User: The target is a bacterial DUF3467 domain-containing protein.

Target sequence: MAQQPEQNQNMINVQIKDDMQSGVYANAASVSVKENDVLIDFGYILPGVSPTTIKVQSRVNLSHTTAEQFLGILQNALLDFRNRKKEGK

Starting antibody Fv: VH: QVQLVQSGAEVKKPGSSVKVSCKASGGTLTFYFISWVRQAPGQGLEYLGEVLLEEGSTNYNKKFKGRVTITADKSTSTAYMELSSLRSEDTAVYYCARTPFKWLNTDDDDMYWGQGTMVTVSS VL: DVVMTQSPLSLPVTLGQPASISCRSSQSLLDDDGDNNLNWFQQRPGQSPRRLIYKASNRDSGVPDRFSGSGSGTDFTLKISRVEAEDVGVYYCMQDLDFPYTFGQGTKLEIK

This is the structural model for those sequences.
């Protein structure tokens, strides 16, 4: 009788460009669903500037499939955080 | 339940200024505009300008450039509209209205109006 | 500024009958997202305005389904399928594509 050998887990390398390691702050977002992709702009509303001015800090294009996956991941992450706050008081 | 409550009616002389307040209460939106619209007796609607309440940024109708100043106090959720150098043609009901800021909001953005403030400019 | 032109300016209607109000803009109100930046407001006698329709065809909460909006680009229509007594008032279209936002002249709806 033969046992199946255990397999090694995949290794995932995550690389971040040096100028992006701090990230960007955004306090606003805009989502546009196009025929073939979803455009997400993360913006910063400039305080005290008139007329109202939004500086786009990051623009991301996602496939429709990736955008659907992102929606689910974000929703689950926020739900997990809210549940931990309830349990931790 | 969102409510907008405006300050009371005012009678002013030509050349003076008026300042109308608009206090917003209720709701859950963090980012919204308080807009100012006026209506002269028997006339249509005219957009004056707006303030993004949380951030204080403004947009003005250039027709009123130099005469209208819109400000916000986010700690009391109150917007103010000041119109200077008043003329008899500034006699109108002044409305405030709340609209969601398109960034961060969904398509179910209901709009709410204050009760209106009559401003009469007469000698 | 974008000019908004309403037709008719006065609209007498028999109770229970349909009503139709036209609005034309001096430039297209279609944005890059495919939305038409056109709103319809109702102002009953002695009251503040009330938004009925946004983005040309979407009803605000609590607006009866007898109100409908249609159109695209520069030509828009508000329809009331069966006019009721409470519908008396002035109706305004407004564009919110380009600041300053601008209103049509208004259409006064009256019961014959």
């Amino acid at each position: 009788m033969a046992q199946q050998p255990e397999q090694n887990q995949n290794m995932i390398n995550v690389q971040i460009k040096d100028d992006m390691q701090s990230g960007v702050y955004a306090n606003a977002a805009s989502v546009s669903v196009k025929e073939n992709d979803v455009l997400i702009d993360f913006g910063y509303i400039l305080p005290g500037v008139s007329p109202t001015t939004i500086k786009v800090q990051s623009r991301v294009n996602l496939s429709h499939t990736t955008a659907e996956q992102f929606l689910g991941i974000l929703q689950n992450a926020l739900l997990d955080f809210r549940n931990r706050k309830k349990e931790g008081k | 339940q969102v409510q907008l409550v405006q300050s009371g009616a005012e009678v002013k002389k030509p050349g003076s200024s008026v300042k109308v307040s608009c206090k917003a209460s209720g709701g859950t939106l963090t980012f919204y505009f308080i807009s100012w619209v006026r209506q002269a007796p028997g006339q249509g609607l005219e957009y004056l300008g707006e303030v993004l309440l949380e951030e204080g940024s403004t947009n003005y109708n250039k027709k009123f450039k130099g005469r209208v100043t819109i400000t916000a106090d986010k700690s009391t959720s109150t917007a103010y509209m000041e119109l200077s150098s008043l003329r008899s043609e500034d006699t109108a009901v002044y409305y405030c209205a709340r609209t969601p800021f398109k960034w961060l909001n969904t398509d179910d953005d209901d709009m709410y109006w204050g009760q209106g403030t009559m401003v009469t400019v007469s000698s | 500024d974008v000019v908004m032109t309403q037709s008719p300016l006065s609209l007498p209607v028999t109770l229970g009958q349909p009503a139709s109000i036209s609005c034309r803009s001096s430039q297209s109100l279609l944005d890059d997202d495919g939305d038409n930046n056109l709103n319809w407001f109702q102002q009953r006698p002695g009251q503040s305005p009330r938004r009925l329709i946004y983005k040309a065809s979407n009803r605000d909460s609590g607006v009866p389904d007898r109100f409908s909006g249609s159109g695209s680009g520069t030509d828009f229509t508000l329809k009331i399928s069966r006019v009721e007594a409470e519908d008396v008032g002035v109706y305004y279209c407004m564009q919110d594509l380009d600041f300053p936002y601008t209103f049509g002249q208004g259409t006064k709806l009256e019961i014959k």

All structures and binding changes here are computed predictions, with no measurement to confirm them.

Numbering each chain sequentially, does the antibody attach better after heavy Leu104Met?

Model: Yes, it is predicted to attach better. This CDR-H3 position keeps its packing against target Ala28 and Ala29 and adds a backbone hydrogen bond with the latter, while heavy Trp103 now reaches target Gly43 and Val56. Flexible methionine may let the loop settle closer. This mutant becomes the parent.

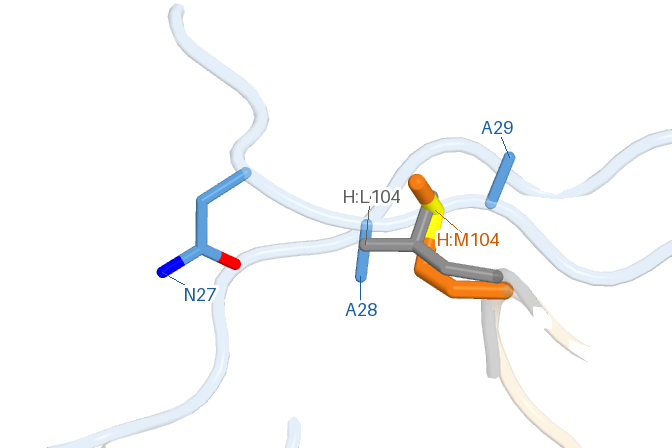
Heavy Leu104Met, with the old side chain gray, the new one orange, and target Asn27, Ala28 and Ala29 blue. Each close-up shows one of several predicted models, with close polar atoms joined by dashes; the text follows the consensus of the predictions, so the two can differ.

User: Explain what heavy Ser57Gln does to binding.

Model: It impairs predicted binding, so the parent stays. In CDR-H2, serine rests against target Val49 and Thr52 and hydrogen bonds to the threonine. Glutamine instead reaches target Leu46, Pro47 and Gly48, and heavy Glu55 and Thr58 lose backbone hydrogen bonds to that loop. The longer side chain probably disturbs the pairing of the loops.

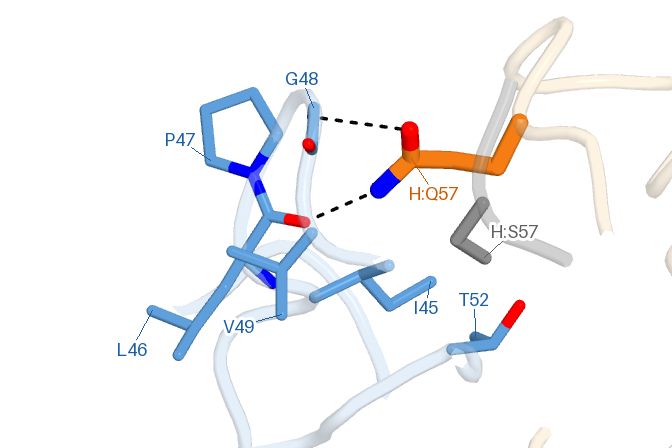
Heavy Ser57Gln beside target Leu46, Pro47, Gly48, Val49 and Thr52.

User: Tag the heavy Met104Val mutant as better, worse or a tie.

Model: Worse, by prediction. Valine still packs against target Ala28 but gives up the packing and backbone bond with Ala29, and heavy Trp103 loses target Gly43 and Val56. Branching so near the backbone may hinder the loop's fit. Methionine stays.

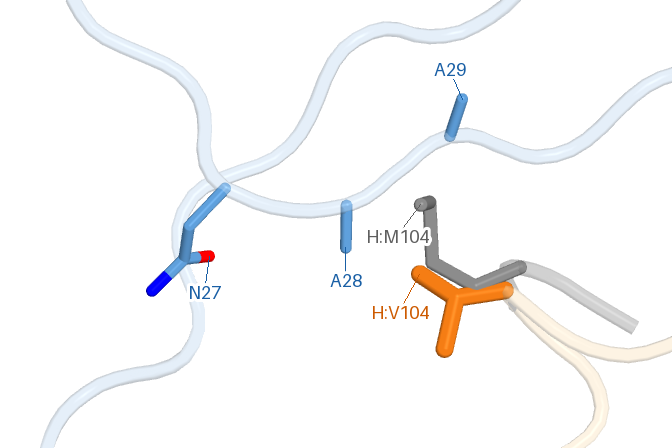
Heavy Met104Val beside target Asn27, Ala28 and Ala29.

User: Does the antibody attach better with heavy Met104Asn?

Model: No, predicted binding is about as before. Asparagine only grazes target Ala28 and Ala29, and heavy Trp103 loses target Asp41 and Val56. Perhaps in compensation, heavy Phe31 meets target Asn27 and Ala28, and the heavy Trp103 backbone bonds to target Ser30. A hydrophobic side chain seems optional here, but the parent is unchanged.

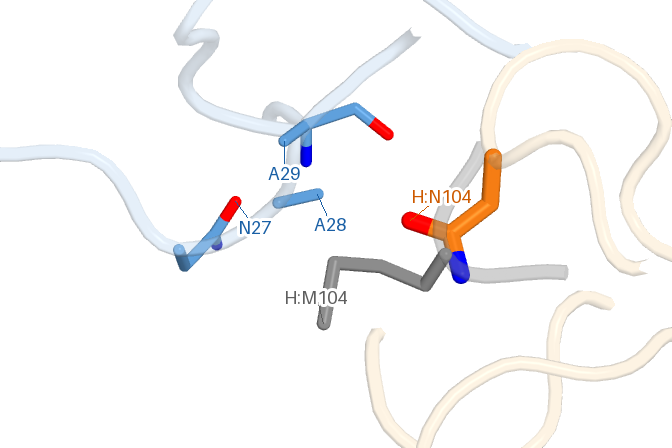
Heavy Met104Asn with target Asn27, Ala28 and Ala29.

User: What does heavy Glu55Phe do to binding?

Model: It enhances computed binding. This CDR-H2 position keeps its contact with target Ile45 and its backbone bond with target Gly48, and the ring also covers target Asn27 and Pro47. An aromatic face likely suits this largely nonpolar patch better than a charge does. The swap is carried forward.

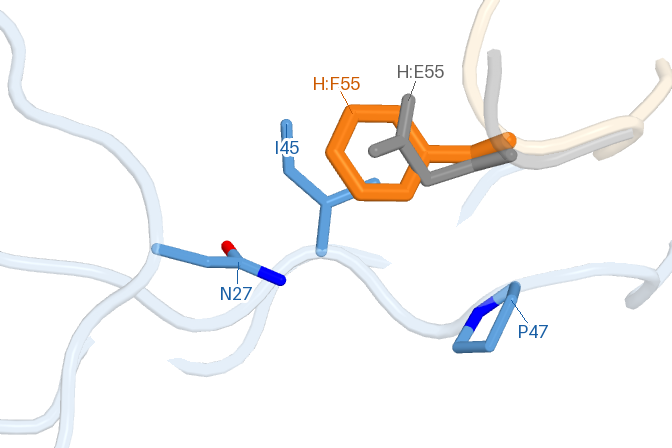
Heavy Glu55Phe beside target Asn27, Ile45 and Pro47.

User: Is heavy Phe31Leu better, worse or a tie?

Model: A predicted tie. In CDR-H1, phenylalanine leans on target Ile45, which leucine hardly reaches, and heavy Phe101 also loses that residue. These particular contacts appear dispensable, perhaps because other side chains still cover the isoleucine. The parent keeps phenylalanine.

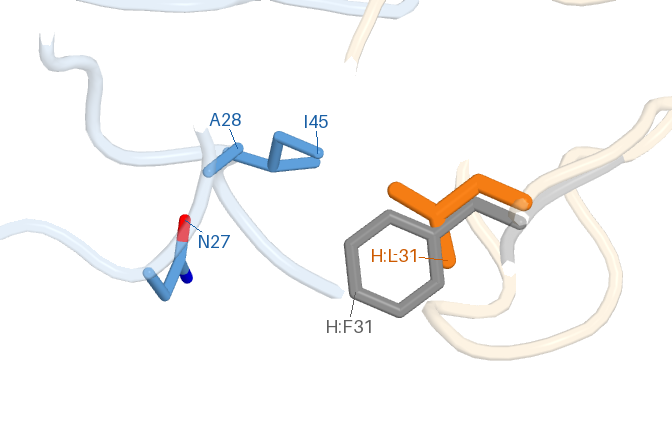
Heavy Phe31Leu near target Asn27, Ala28 and Ile45.

User: Does combining heavy Phe55Met, Gly56Leu and Thr58Asp make it attach better?

Model: No, it is expected to attach far less well. Methionine lacks the ring's contact with target Pro47, and leucine, like glycine before it, only skims the target loop. Aspartate keeps threonine's bonds to target Ser50 but loses those to Val49 and Thr52. Weaker backbone pairing is a plausible cause, though no swap is isolated. None is kept.

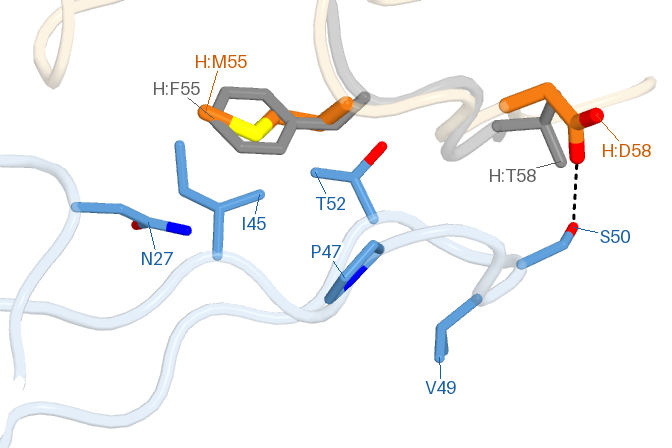
Heavy Phe55Met and Thr58Asp with target Ile45, Pro47, Val49, Ser50 and Thr52.

User: Explain the joint effect of heavy Phe31Tyr, Leu53Phe and Asn105Gly.

Model: They enhance modelled binding. Tyrosine trades packing on target Ile45 for a hydrogen bond to the target Asn27 backbone, while heavy positions 53 and 105 make no lasting contact before or after. Heavy Trp103 gains a backbone bond to target Ser30, and light Asp33 bonds to target Ser32, although packing on target Gly43, Pro47 and Val56 is lost. The credit cannot be divided, and all three swaps enter the parent.

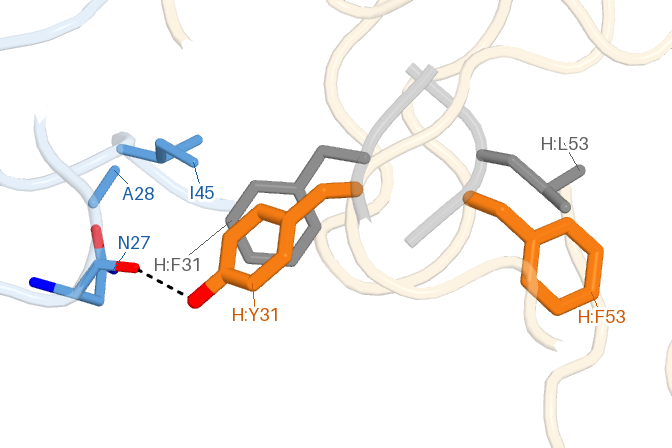
Heavy Phe31Tyr and Leu53Phe with target Asn27, Ala28 and Ile45.

User: Tag the mutant with heavy Trp103Phe, heavy Met104Val and light Asp33Thr: better, worse or tie?

Model: Worse, as computed. The smaller ring holds target Ser30 and Ile54 but releases Ala28, Ala29 and Asp41, and valine only brushes the target Ala28 that methionine packs against. In CDR-L1, threonine loses aspartate's hydrogen bond to target Ser32 and salt bridge with target Lys34. Any of these losses could contribute, and the parent stands.

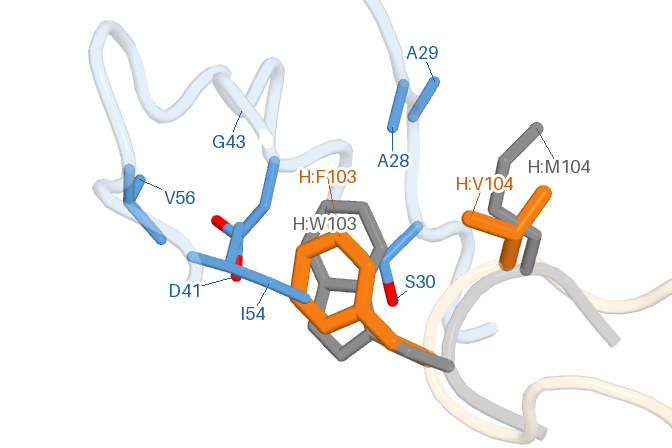
Heavy Trp103Phe and Met104Val with target Ala28, Ala29, Ser30, Asp41 and Ile54.

User: Does it attach better after heavy Phe55His?

Model: No, it is predicted to attach less well. Histidine retains target Ile45 and the backbone bond with target Gly48 but loses target Asn27, as does heavy Tyr31. Together with the glutamate result, this suggests that the site prefers a large nonpolar ring. Phenylalanine stays.

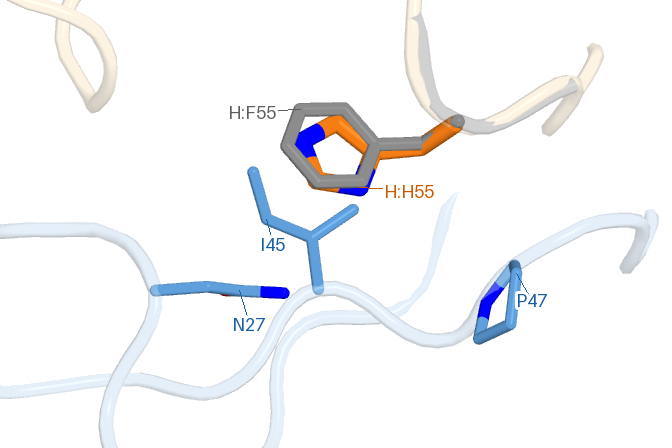
Heavy Phe55His beside target Asn27, Ile45 and Pro47.

User: How does heavy Asn59Ser affect binding?

Model: It impairs predicted binding and is not kept. Both residues hydrogen bond from CDR-H2 to the target Thr52 backbone, so the direct contact does not explain the drop. The cause may be indirect: heavy Phe33 loses target Thr52 and heavy Trp103 loses its bond to target Ser30, although CDR-H3 gains some packing.

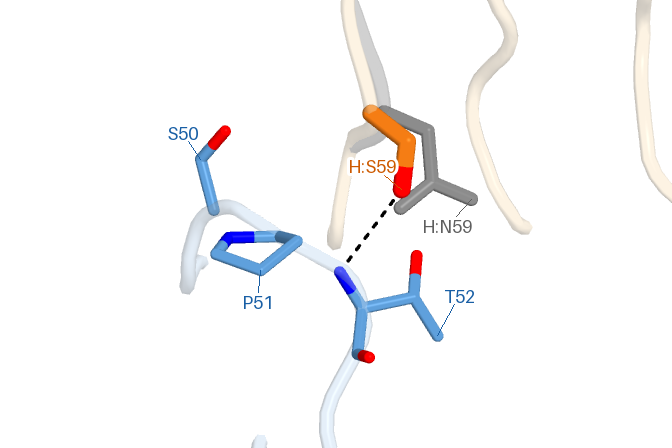
Heavy Asn59Ser beside target Ser50, Pro51 and Thr52.

User: Better, worse or tie for heavy Trp103Ala?

Model: Worse, by a large predicted margin. Tryptophan lies across the target's strands, covering Ala28, Ala29, Ser30, Asp41 and Ile54. Alanine scarcely reaches that surface, and the backbone bond to target Ser30 goes too. The broad indole appears to be an anchor that a methyl group cannot replace, and the parent retains it.

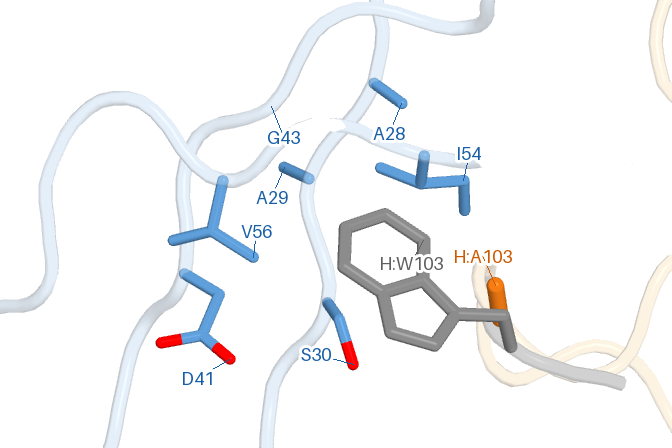
Heavy Trp103Ala with target Ala28, Ala29, Ser30, Asp41 and Ile54.

User: With heavy Tyr31Leu, Leu52Val and Ser57Thr together, does it attach better?

Model: No, it is expected to attach far less well. In the parent, the tyrosine bonds to target Asn27, the leucine sits on target Ile45, and the serine fits against target Val49 and Thr52. The mutant cannot be placed reliably on the target, so its contacts and the swap responsible are unknown. The parent stays.

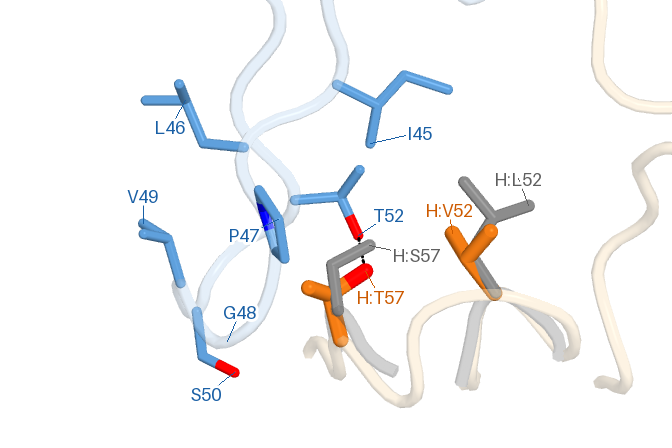
Heavy Ser57Thr and Leu52Val with target Ile45, Val49 and Thr52.

User: Explain what heavy Phe101Asn does to binding.

Model: It impairs computed binding. This CDR-H3 ring bridges target Ile45 and Ile54, whereas asparagine finds no stable contact, and heavy Trp103 also loses target Asp41. A short polar amide is probably a poor partner for those isoleucines, so phenylalanine remains.

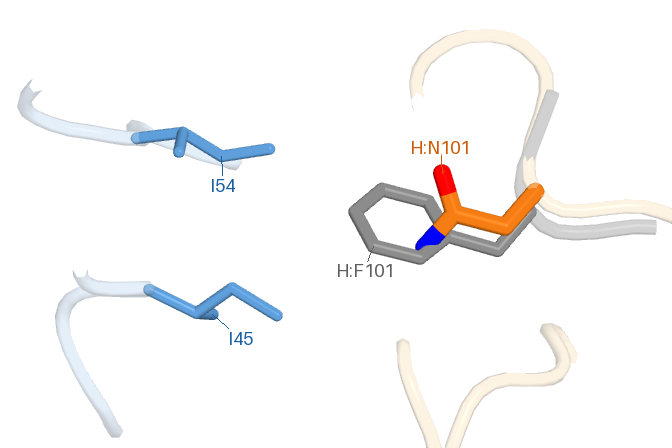
Heavy Phe101Asn beside target Ile45 and Ile54.

User: Tag the combination of heavy Gly56Ala, Thr58Leu and Met104Val as better, worse or a tie.

Model: Far worse, by prediction. Alanine, like glycine, makes only glancing contact. Leucine keeps threonine's backbone bonds but has no hydroxyl for target Ser50, and valine loosens the packing on target Ala28. Heavy Tyr31 also loses its bond to target Asn27. Valine alone is unfavorable in an earlier parent, so it may contribute, but its share is unclear. No swap is kept.

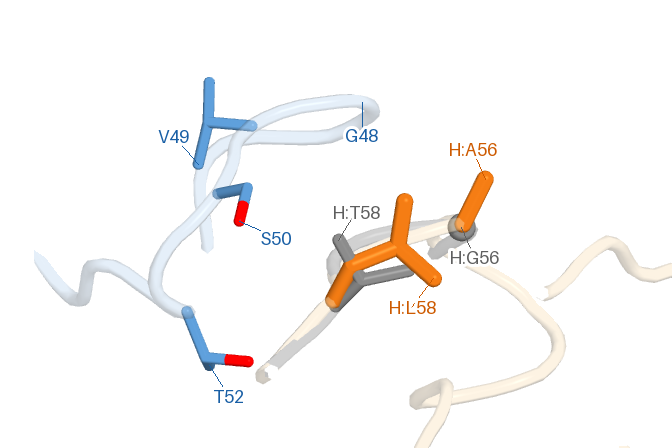
Heavy Thr58Leu and Gly56Ala with target Gly48, Val49, Ser50 and Thr52.

User: Does it attach better with heavy Gly56Thr, heavy Trp103Arg and light Asp33Thr?

Model: No, its modelled attachment is far weaker. Arginine hydrogen bonds to target Ser30 but supplies none of tryptophan's broad packing. Light Thr33 loses aspartate's bonds to target Ser32 and Lys34, and heavy position 56 still only grazes the target loop. Losing the indole probably matters, as the alanine mutant suggests, though these swaps are not separated. The parent is unchanged.

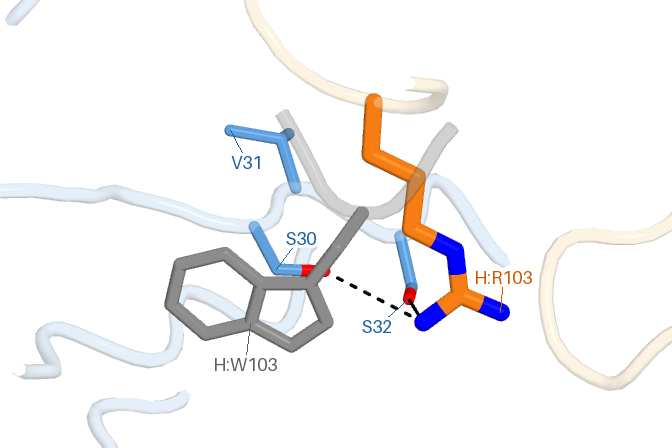
Heavy Trp103Arg near target Ser30, Val31 and Ser32, with the parent laid onto the mutant's pose.

User: What do heavy Leu52Gly, Phe55Tyr and Asn59Tyr together do to binding?

Model: They greatly impair predicted binding and are dropped. The parent's leucine and phenylalanine both cover target Ile45, and its asparagine bonds to the target Thr52 backbone. Removing one side chain while enlarging the others could distort CDR-H2, but the mutant's placement is too uncertain for contacts to explain the result.

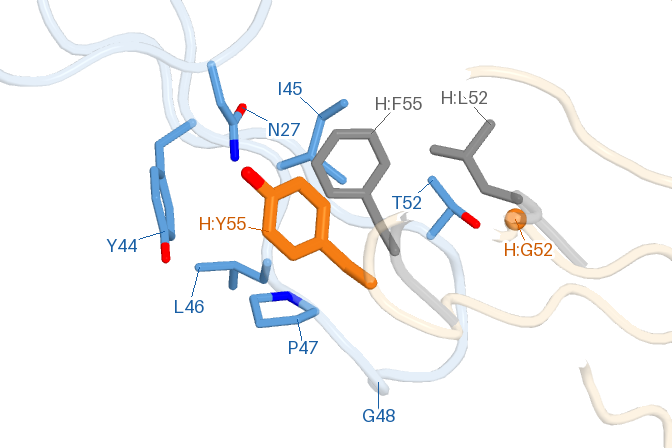
Heavy Phe55Tyr and Leu52Gly near target Asn27, Ile45 and Pro47, with the mutant laid onto the parent's pose.

User: Which design is best overall?

Model: The one carrying heavy Phe31Tyr, Leu53Phe, Glu55Phe, Leu104Met and Asn105Gly, with the light chain unchanged. It is predicted to bind far better than the starting antibody, and its interface is modelled with confidence.

Its sequence: VH: QVQLVQSGAEVKKPGSSVKVSCKASGGTLTYYFISWVRQAPGQGLEYLGEVLFEFGSTNYNKKFKGRVTITADKSTSTAYMELSSLRSEDTAVYYCARTPFKWMGTDDDDMYWGQGTMVTVSS VL: DVVMTQSPLSLPVTLGQPASISCRSSQSLLDDDGDNNLNWFQQRPGQSPRRLIYKASNRDSGVPDRFSGSGSGTDFTLKISRVEAEDVGVYYCMQDLDFPYTFGQGTKLEIK

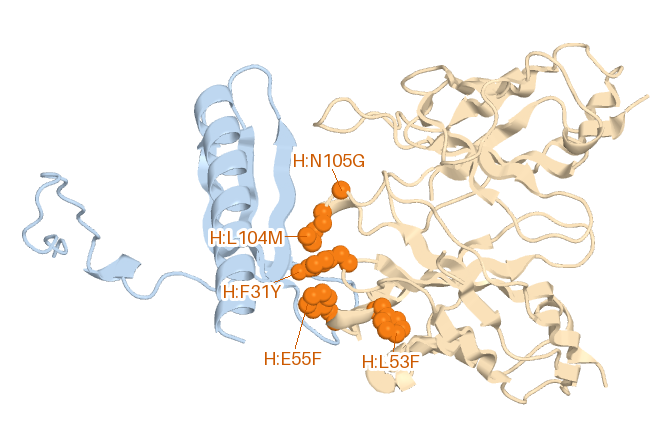
The whole final complex, with the target pale blue, the antibody pale orange, and side chains that differ from the start as orange spheres.

User: What does this target want from a binder?

Model: The predictions favor broad aromatic side chains over the target's strands: heavy Trp103 across target Ala28 to Ser30, heavy Phe101 on target Ile45 and Ile54, and heavy Phe55 on target Asn27 and Ile45. Smaller or more polar replacements fare worse at each. At heavy 104 they favor methionine, with asparagine about equal, over leucine or valine.

Along the target loop from Gly48 to Thr52, they favor backbone pairing with CDR-H2 and the compact polar side chains of heavy Ser57 and Asn59. Heavy Thr58, Tyr31 and Leu52 also look worth keeping, as does light Asp33 opposite target Lys34, though that evidence comes from combined swaps.

They argue against shrinking heavy Trp103, placing a long glutamine at heavy 57, shortening heavy 59 to serine, or using valine at heavy 104. Every mutant that replaces heavy Gly56 also fares far worse, but always with other swaps, so keeping that glycine is only a precaution.